# Reshaping a nanobody against a Chitinophagaceae DNA-binding protein

The starting design is a nanobody that sits against the C-terminal portion of its target, a DNA-binding protein from Chitinophagaceae. The target sequence may represent a single domain.

Target: MCKFITVALAAMITSFSVSAQTKITPDEAAKHIGDSVIVCGKIFGGRYFDKGENKITLLNMGAAYPQSPLTIVIEEAGRKNFTLKPEEFYTDKEVCISGVIKEFKGKPQIIVAKEADIVVKK

Starting nanobody: QVQLVESGGGLVQAGGSLRLSCAASGFTVTILAMAWYRQAPGKEREWVAAIITKDDKTRYADSVKGRFTISRDNAKNTVYLQMNSLKPEDTAVYYCNVVAEETSLSSGHYWGQGTQVTVSA

Modelled complex:
Amino acid sequence: MCKFITVALAAMITSFSVSAQTKITPDEAAKHIGDSVIVCGKIFGGRYFDKGENKITLLNMGAAYPQSPLTIVIEEAGRKNFTLKPEEFYTDKEVCISGVIKEFKGKPQIIVAKEADIVVKK
Amino acid sequence: QVQLVESGGGLVQAGGSLRLSCAASGFTVTILAMAWYRQAPGKEREWVAAIITKDDKTRYADSVKGRFTISRDNAKNTVYLQMNSLKPEDTAVYYCNVVAEETSLSSGHYWGQGTQVTVSA
């Protein structure tokens, strides 16, 4: 009777990142600084700042400027890959946006690099 | 069942032309935009051109302006890319992309399988 050597070679399973994204409203953004979220709400307006050294696109989610509880930021490098002019197209639309909530000068923001992270709701 | 079917790719000499087509079917929600992306070997996928379905406004990447023309057939949900004055650096897999409204938390972006374009020197 030979020895049974069961060598269970533990396969190094690459961890699947199960992203449990919290779904929030724009008004909840300040409670989720640093979190990866899905935020759903209306875009009330936006602006493309294309003058000066640092070009940037801002969208106001949840309320109009200056009361907007969440700013959506599209940096110039990412904007070049947008099919849509975001400040024109998304105004008055209900959207869901995936991203990490950050803080800039005491206000919540999400930096959106990819157009696919902005989804227009029916 | 949503389907995007690209066609019209192939091998062409530099300075030549190709016309790509993408037929979209099975959408039960509003299509907002149709676009072309491309991916060269070892590079990230990049946007090439787009058309907004509401008003047919078009946009182009700087690298293709004046050489490529996007258009669509509004009756057939088909988008075209006319590629003129082709260069070897235009060699890539070209992907059709549709941006649509969605009824769930899906991305709202739909992709074809791609069609190969090869431009020889």

Numbering runs sequentially along each chain, not by an antibody scheme. Everything said here about structure and binding comes from computation rather than measurement.

The binder's Trp47, Ala50 and Arg59 gather around the target's loop residue Thr83, while Leu32 in CDR1 rests on the target's Phe89 and Val120. CDR3 follows a target strand, with binder Glu102 and Ser104 hydrogen bonding to target Val120 and Lys121, and binder His109 lies against target Glu115 and Ala116. Each round is compared with the reference, the best design up to that point.

## 1. Positions 32 and 106

What happens with isoleucine in place of Leu32, which rests on target Phe89 and Val120, and threonine in place of Ser106, which grazes target Val119?

Predicted affinity is higher, and this becomes the reference. Both positions keep their partners, so the contacts do not explain the gain, and neither replacement can take sole credit.

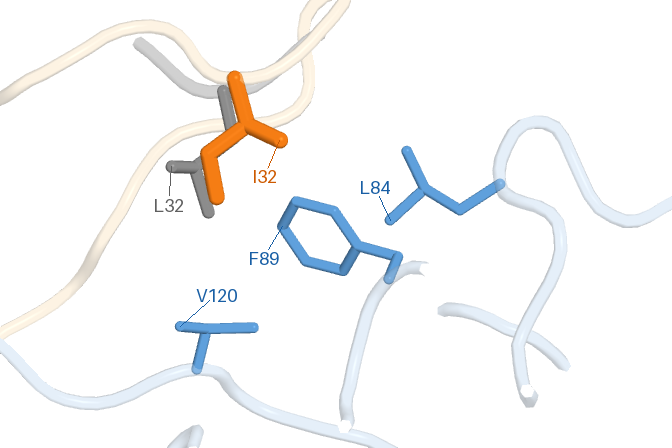
Isoleucine (orange) in place of Leu32 (gray), with target Leu84, Phe89 and Val120 in blue. In every panel, a dashed line is a polar contact in that particular model; a bond that most other predictions lack is treated as absent in the text.

## 2. Positions 32 and 50

Ile32 sits on target Phe89 and Val120, and Ala50 in CDR2 on target Thr83. How does the design fare with proline in place of Ile32 and glycine in place of Ala50?

The predicted effect is strongly negative, and no reliable complex emerges. Proline restricts the backbone and glycine removes a packing methyl group; either could be responsible.

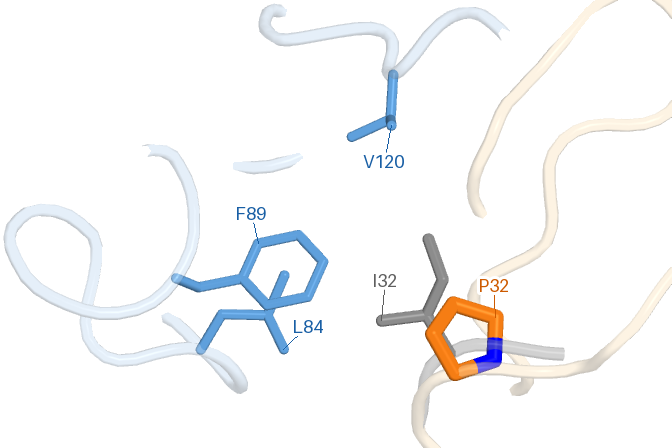
Proline in place of Ile32, overlaid on the earlier pose near target Leu84, Phe89 and Val120.

## 3. Position 107

Ser107 in CDR3 only brushes target Ala116 and Val119. What follows from proline in place of Ser107?

Predicted affinity is far lower, with no dependable pose. Since little direct contact is at stake, the ring may disturb the shape of CDR3.

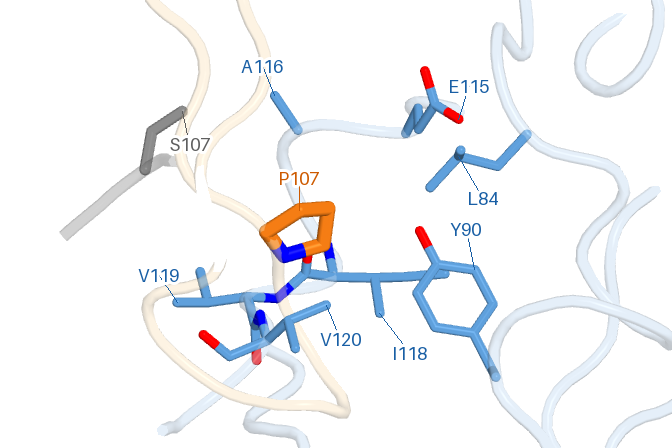
Proline in place of Ser107, overlaid on the earlier pose near target Ala116 and Val119.

## 4. Position 107

And tyrosine in place of Ser107, at that same light contact with target Ala116 and Val119?

This too is predicted to be strongly deleterious, leaving the placement uncertain. Taken with proline, it suggests that the loop needs something small and adaptable here.

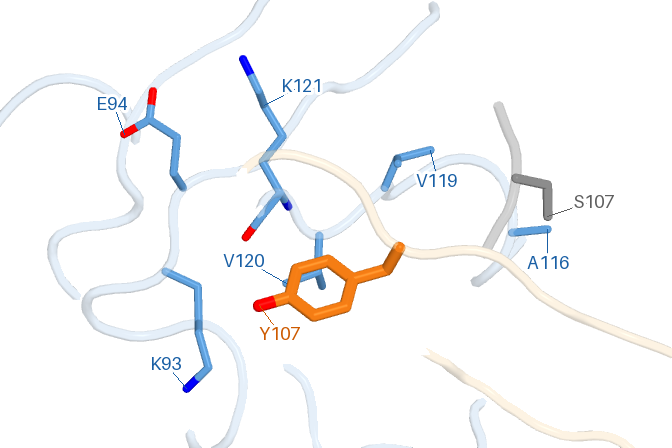
Tyrosine in place of Ser107, overlaid on the earlier pose near target Ala116, Val119 and Val120.

## 5. Position 102

Glu102 leans on target Val119 and pairs backbone to backbone with target Val120. What does valine in place of Glu102 do?

The predicted effect is positive, and the variant becomes the reference. Val102 keeps both contacts and extends the backbone hydrogen bonding to target Lys122; binder Ile32 now reaches target Leu84 too. Valine favors extended backbones and suits a hydrophobic neighbor, so it probably steadies the strand pairing.

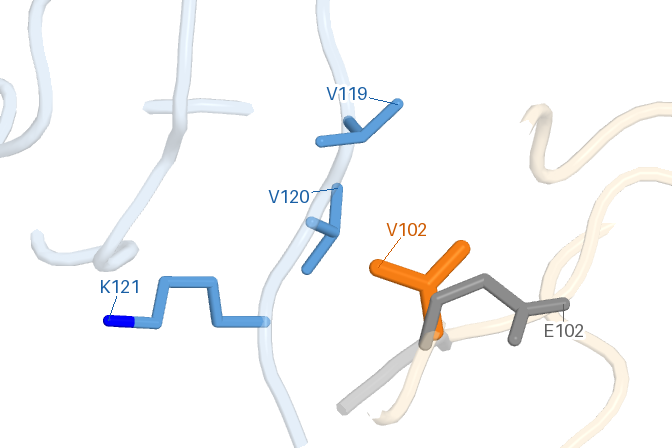
Valine in place of Glu102, beside target Val119, Val120 and Lys121.

## 6. Positions 32 and 50

Ile32 now contacts target Leu84, Phe89 and Val120, while Ala50 still meets target Thr83. What about proline in place of Ile32 with leucine in place of Ala50?

Predicted affinity is much lower, and the binder finds no convincing position. Proline is the common suspect with round 2, although leucine could also crowd the target loop.

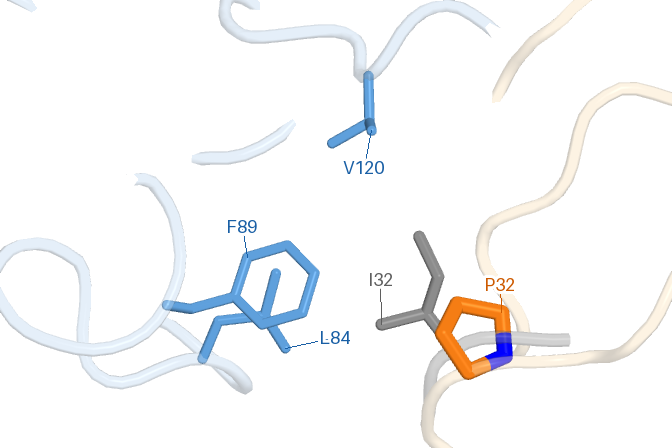
Proline in place of Ile32, overlaid on the earlier pose beside target Leu84, Phe89 and Val120.

## 7. Positions 50 and 106

Take arginine in place of Ala50, which touches target Thr83, and tyrosine in place of Thr106, which skims target Val119. Which way does the prediction move?

The effect is strongly negative, with no trustworthy pose. Both side chains grow considerably, so crowding is plausible at either site.

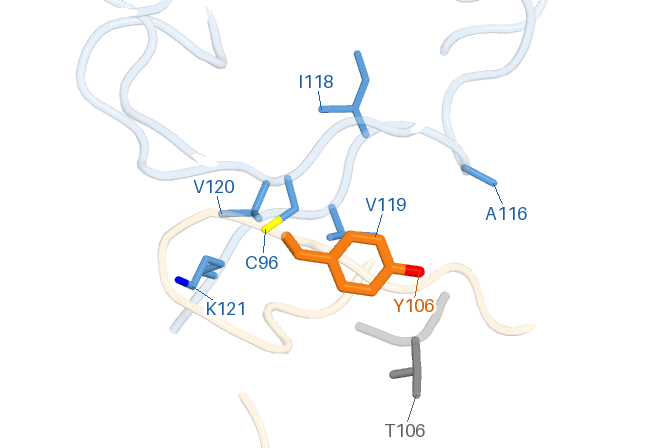
Tyrosine in place of Thr106, overlaid on the earlier pose near target Ile118, Val119 and Val120.

## 8. Positions 33 and 101

Ala33 in CDR1 lightly touches target Thr83 and Leu84, and Glu101 in CDR3 lies against target Lys122. What comes of tryptophan in place of Ala33 and methionine in place of Glu101?

The pair is predicted to be highly deleterious, and the complex is poorly defined. Tryptophan may not fit, or losing a negative charge beside lysine may matter.

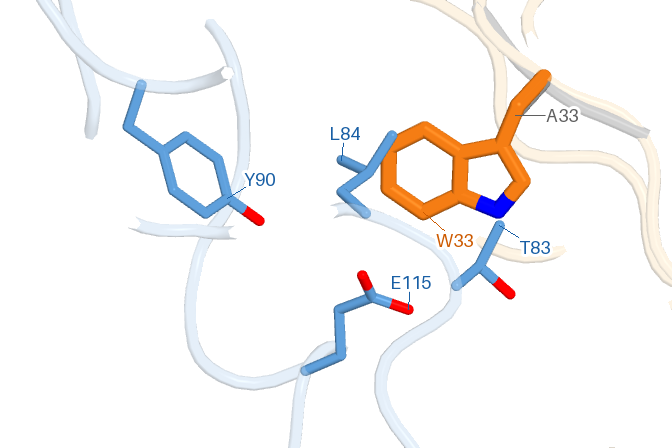
Tryptophan in place of Ala33, overlaid on the earlier pose near target Thr83 and Leu84.

## 9. Positions 32 and 97

Ile32 covers target Leu84, Phe89 and Val120; Asn97, at the base of CDR3, just reaches target Thr83. What would you expect from methionine in place of Ile32 and glutamate in place of Asn97?

Predicted affinity is far lower, without a settled pose. Methionine gives up a compact branched shape, while glutamate may bring charge into a sheltered spot; their effects cannot be separated.

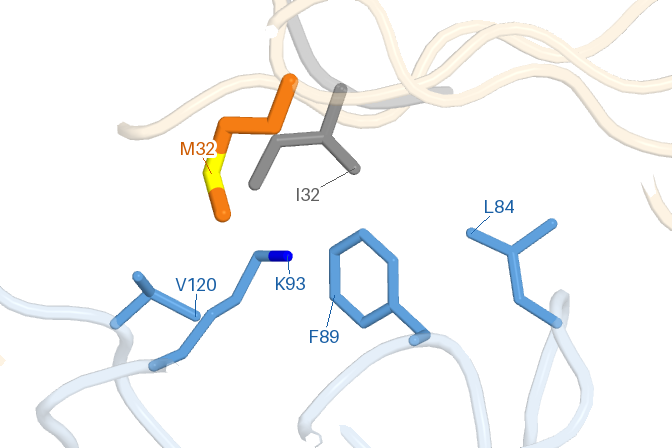
Methionine in place of Ile32, with target Leu84, Phe89 and Val120.

## 10. Position 52

Ile52 in CDR2 makes only slight contact with target Leu84. How does threonine in place of Ile52 fare?

The predicted effect is large and negative, and no credible arrangement remains. So slight a contact hardly explains this. Isoleucine's hydrophobic bulk may support the binder's own loops.

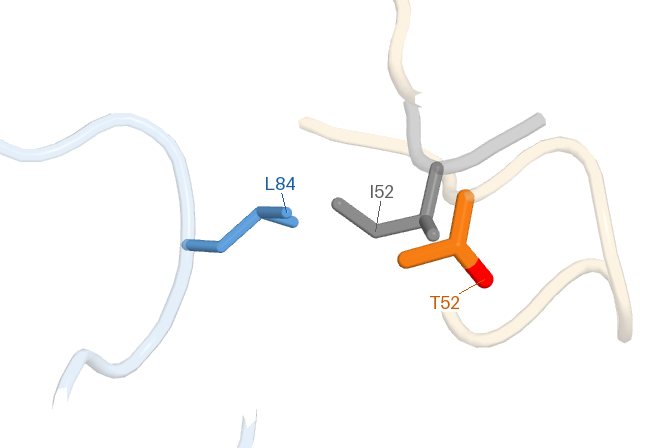
Threonine in place of Ile52, near target Leu84.

## 11. Positions 35 and 109

Ala35 in CDR1 meets target Thr83, and His109 meets target Glu115 and Ala116. What results from asparagine in place of Ala35 and arginine in place of His109?

Together they are predicted to be severely deleterious, and the pose becomes unreliable. Arginine could in principle pair with the target glutamate, but either larger side chain might spoil the fit.

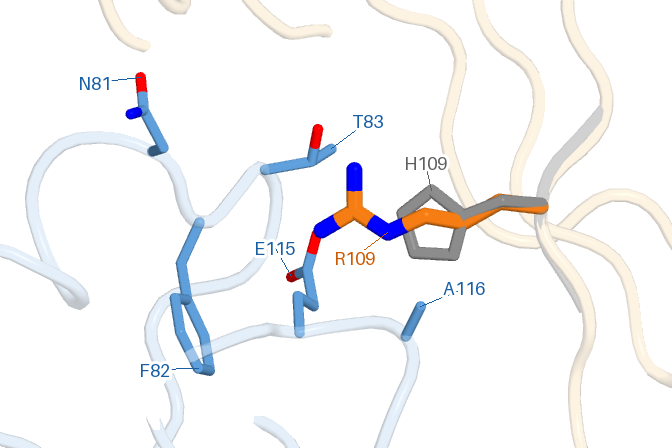
Arginine in place of His109, overlaid on the earlier pose near target Glu115 and Ala116.

## 12. Position 101

Glu101 rests against target Lys122. What about phenylalanine in place of Glu101?

Predicted affinity is lower. The ring still contacts that lysine, but binder Val102 and Thr103 lose their hold on it, and binder Ile32 leaves target Val120. A bulky, uncharged group seems to unsettle the pairing along this lysine-rich edge.

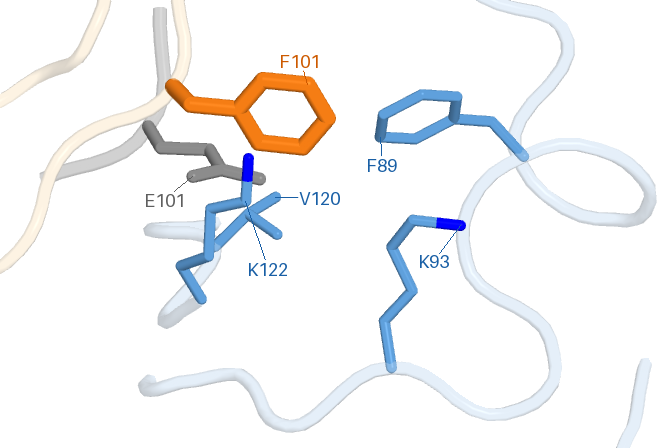
Phenylalanine in place of Glu101, with target Phe89, Lys93, Val120 and Lys122.

## 13. Positions 99 and 106

Val99 in CDR3 touches target Thr83, and Thr106 grazes target Val119. What follows from isoleucine in place of Val99 and serine in place of Thr106?

The pair is predicted to be beneficial and gives the new reference. Ile99 reaches target Leu84 as well as Thr83, while the restored Ser106 remains peripheral. The extra carbon plausibly improves packing, though it is not tested alone.

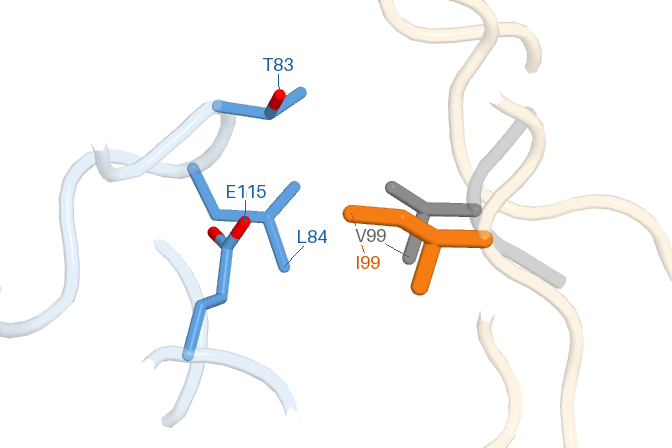
Isoleucine in place of Val99, with target Thr83, Leu84 and Glu115.

## 14. Positions 35 and 106

Consider serine in place of Ala35, which lies on target Thr83, and proline in place of Ser106, which brushes target Val119. What is the net effect?

Predicted affinity is much lower. Ser35 hydrogen bonds to target Thr83, but Pro106 makes no lasting contact. Binder Ile32 loses target Leu84 and Val120, and binder Arg59 loses target Lys85. One new hydrogen bond apparently cannot offset the lost packing, whichever replacement causes it.

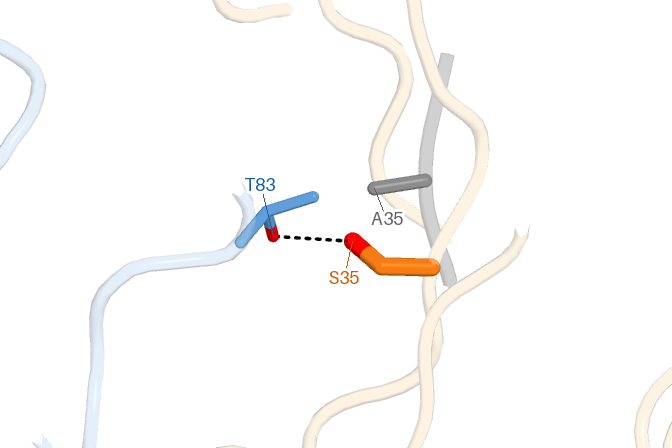
Serine in place of Ala35, beside target Thr83.

## 15. Positions 29 and 32

Val29 in CDR1 has no persistent target partner, whereas Ile32 contacts target Leu84, Phe89 and Val120. What happens with glycine in place of Val29 and leucine in place of Ile32?

The predicted effect is negative. Leu32 misses target Leu84, and binder Val102 slips off target Val119, although binder Ser104 gains a hydrogen bond to target Lys121. This fits round 1 in favoring isoleucine, but Gly29, still away from the target, could also loosen CDR1.

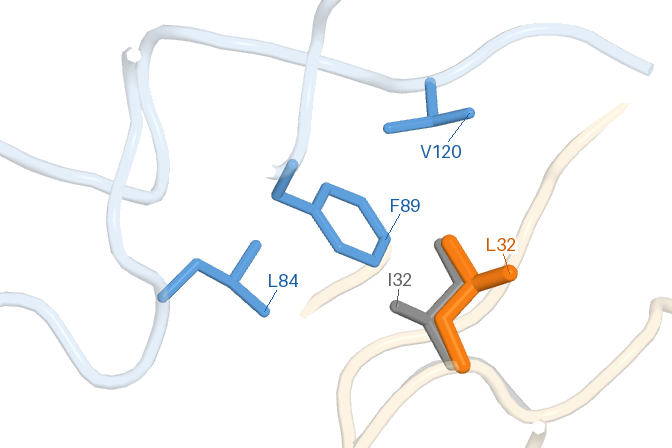
Leucine in place of Ile32, with target Leu84, Phe89 and Val120.

## 16. Positions 32 and 101

Ile32 holds the same hydrophobic patch, and Glu101 adjoins target Lys122. What of valine in place of Ile32 and aspartate in place of Glu101?

The pair is predicted to be neutral, so the reference stays. The pose shifts: Val32 retains target Leu84 and Phe89 but not Val120, and Asp101 forms a salt bridge with target Lys93. Binder Trp47, Arg59 and Leu105 gain contacts, while Ala35 and Tyr37 lose theirs with the target loop. These exchanges appear to balance.

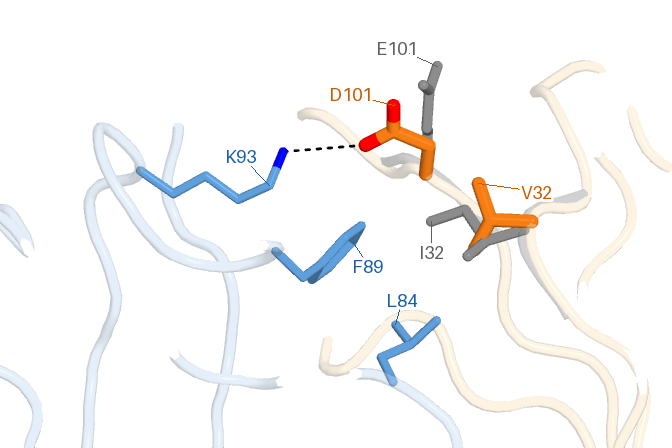
Valine in place of Ile32 and aspartate in place of Glu101, with the old binder overlaid on the new pose near target Leu84, Phe89 and Lys93.

## 17. Positions 32 and 35

With Ile32 on target Leu84, Phe89 and Val120, and Ala35 on target Thr83, how do tryptophan in place of Ile32 and lysine in place of Ala35 fare?

Predicted affinity is far lower. Trp32 trades target Leu84 for Lys93, and Lys35 bonds to target Thr83 and forms a salt bridge with target Glu115. Yet the binder's framework residues Tyr37 and Trp47 lose hydrogen bonds to the target's Asn81–Thr83 segment, suggesting that the added bulk displaces it.

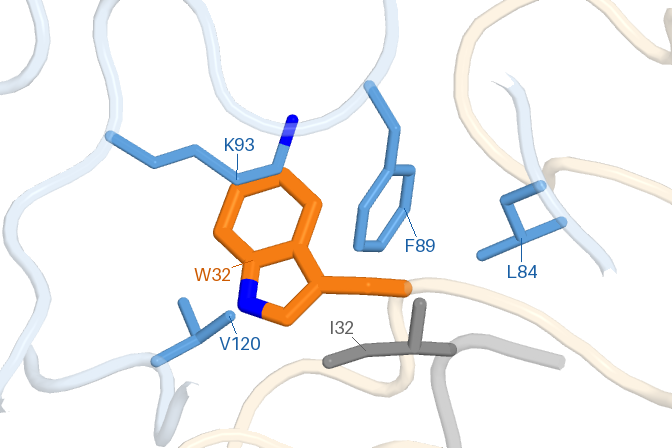
Tryptophan in place of Ile32, with target Leu84, Phe89, Lys93 and Val120.

## 18. Positions 99 and 102

Ile99 contacts target Thr83 and Leu84, while Val102 pairs with the target strand and leans on its Val119. What comes of phenylalanine in place of Ile99 and isoleucine in place of Val102?

The predicted effect is strongly negative, with no secure pose. The aromatic ring is the more drastic change and may overfill its space, but Ile102 cannot be cleared.

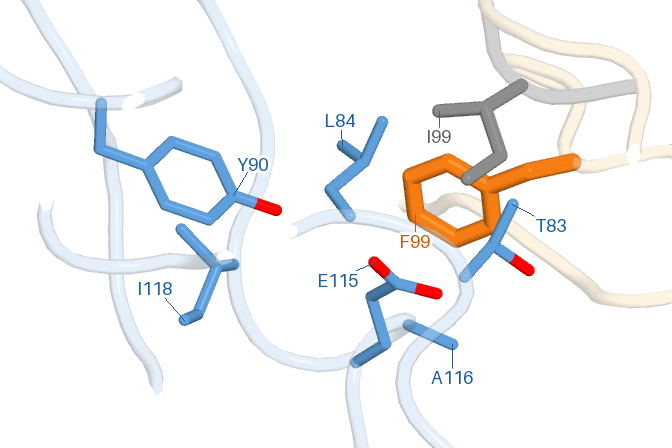
Phenylalanine in place of Ile99, with target Thr83, Leu84 and Glu115.

## What this target wants

The best design comes from round 13 and carries isoleucine in place of Leu32, isoleucine in place of Val99 and valine in place of Glu102. Its predicted affinity is far higher than the starting design's, and its interface is modelled with confidence.

Final nanobody: QVQLVESGGGLVQAGGSLRLSCAASGFTVTIIAMAWYRQAPGKEREWVAAIITKDDKTRYADSVKGRFTISRDNAKNTVYLQMNSLKPEDTAVYYCNVIAEVTSLSSGHYWGQGTQVTVSA

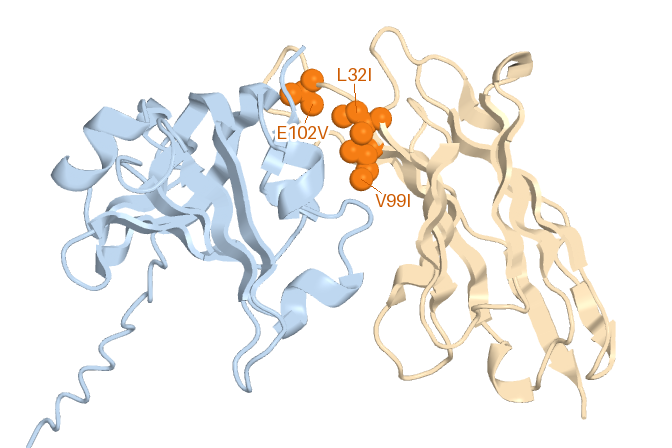
The final complex, with the target pale blue, the binder pale orange and side chains differing from the start as orange spheres.

The predictions favor medium-sized, branched hydrophobic side chains: Ile32 on target Leu84, Phe89 and Val120, Ile99 on target Thr83 and Leu84, and Val102 on target Val119, where its backbone pairs with the target strand. Only the valine's benefit is isolated. An acidic residue at binder position 101 appears to suit the nearby target lysines.

Around the target's Asn81–Thr83 segment, they favor keeping the binder's hydrogen-bonding Tyr37, Trp47 and Arg59, with small alanines at 35 and 50, although those alanines are only ever changed alongside another residue. Binder His109 completes the interface at target Glu115 and Ala116, and Ile52 and Ser107 matter despite scant contact.

The predictions disfavor prolines and added aromatic bulk at the loop positions tried, and new polar contacts that come at the expense of the existing fit.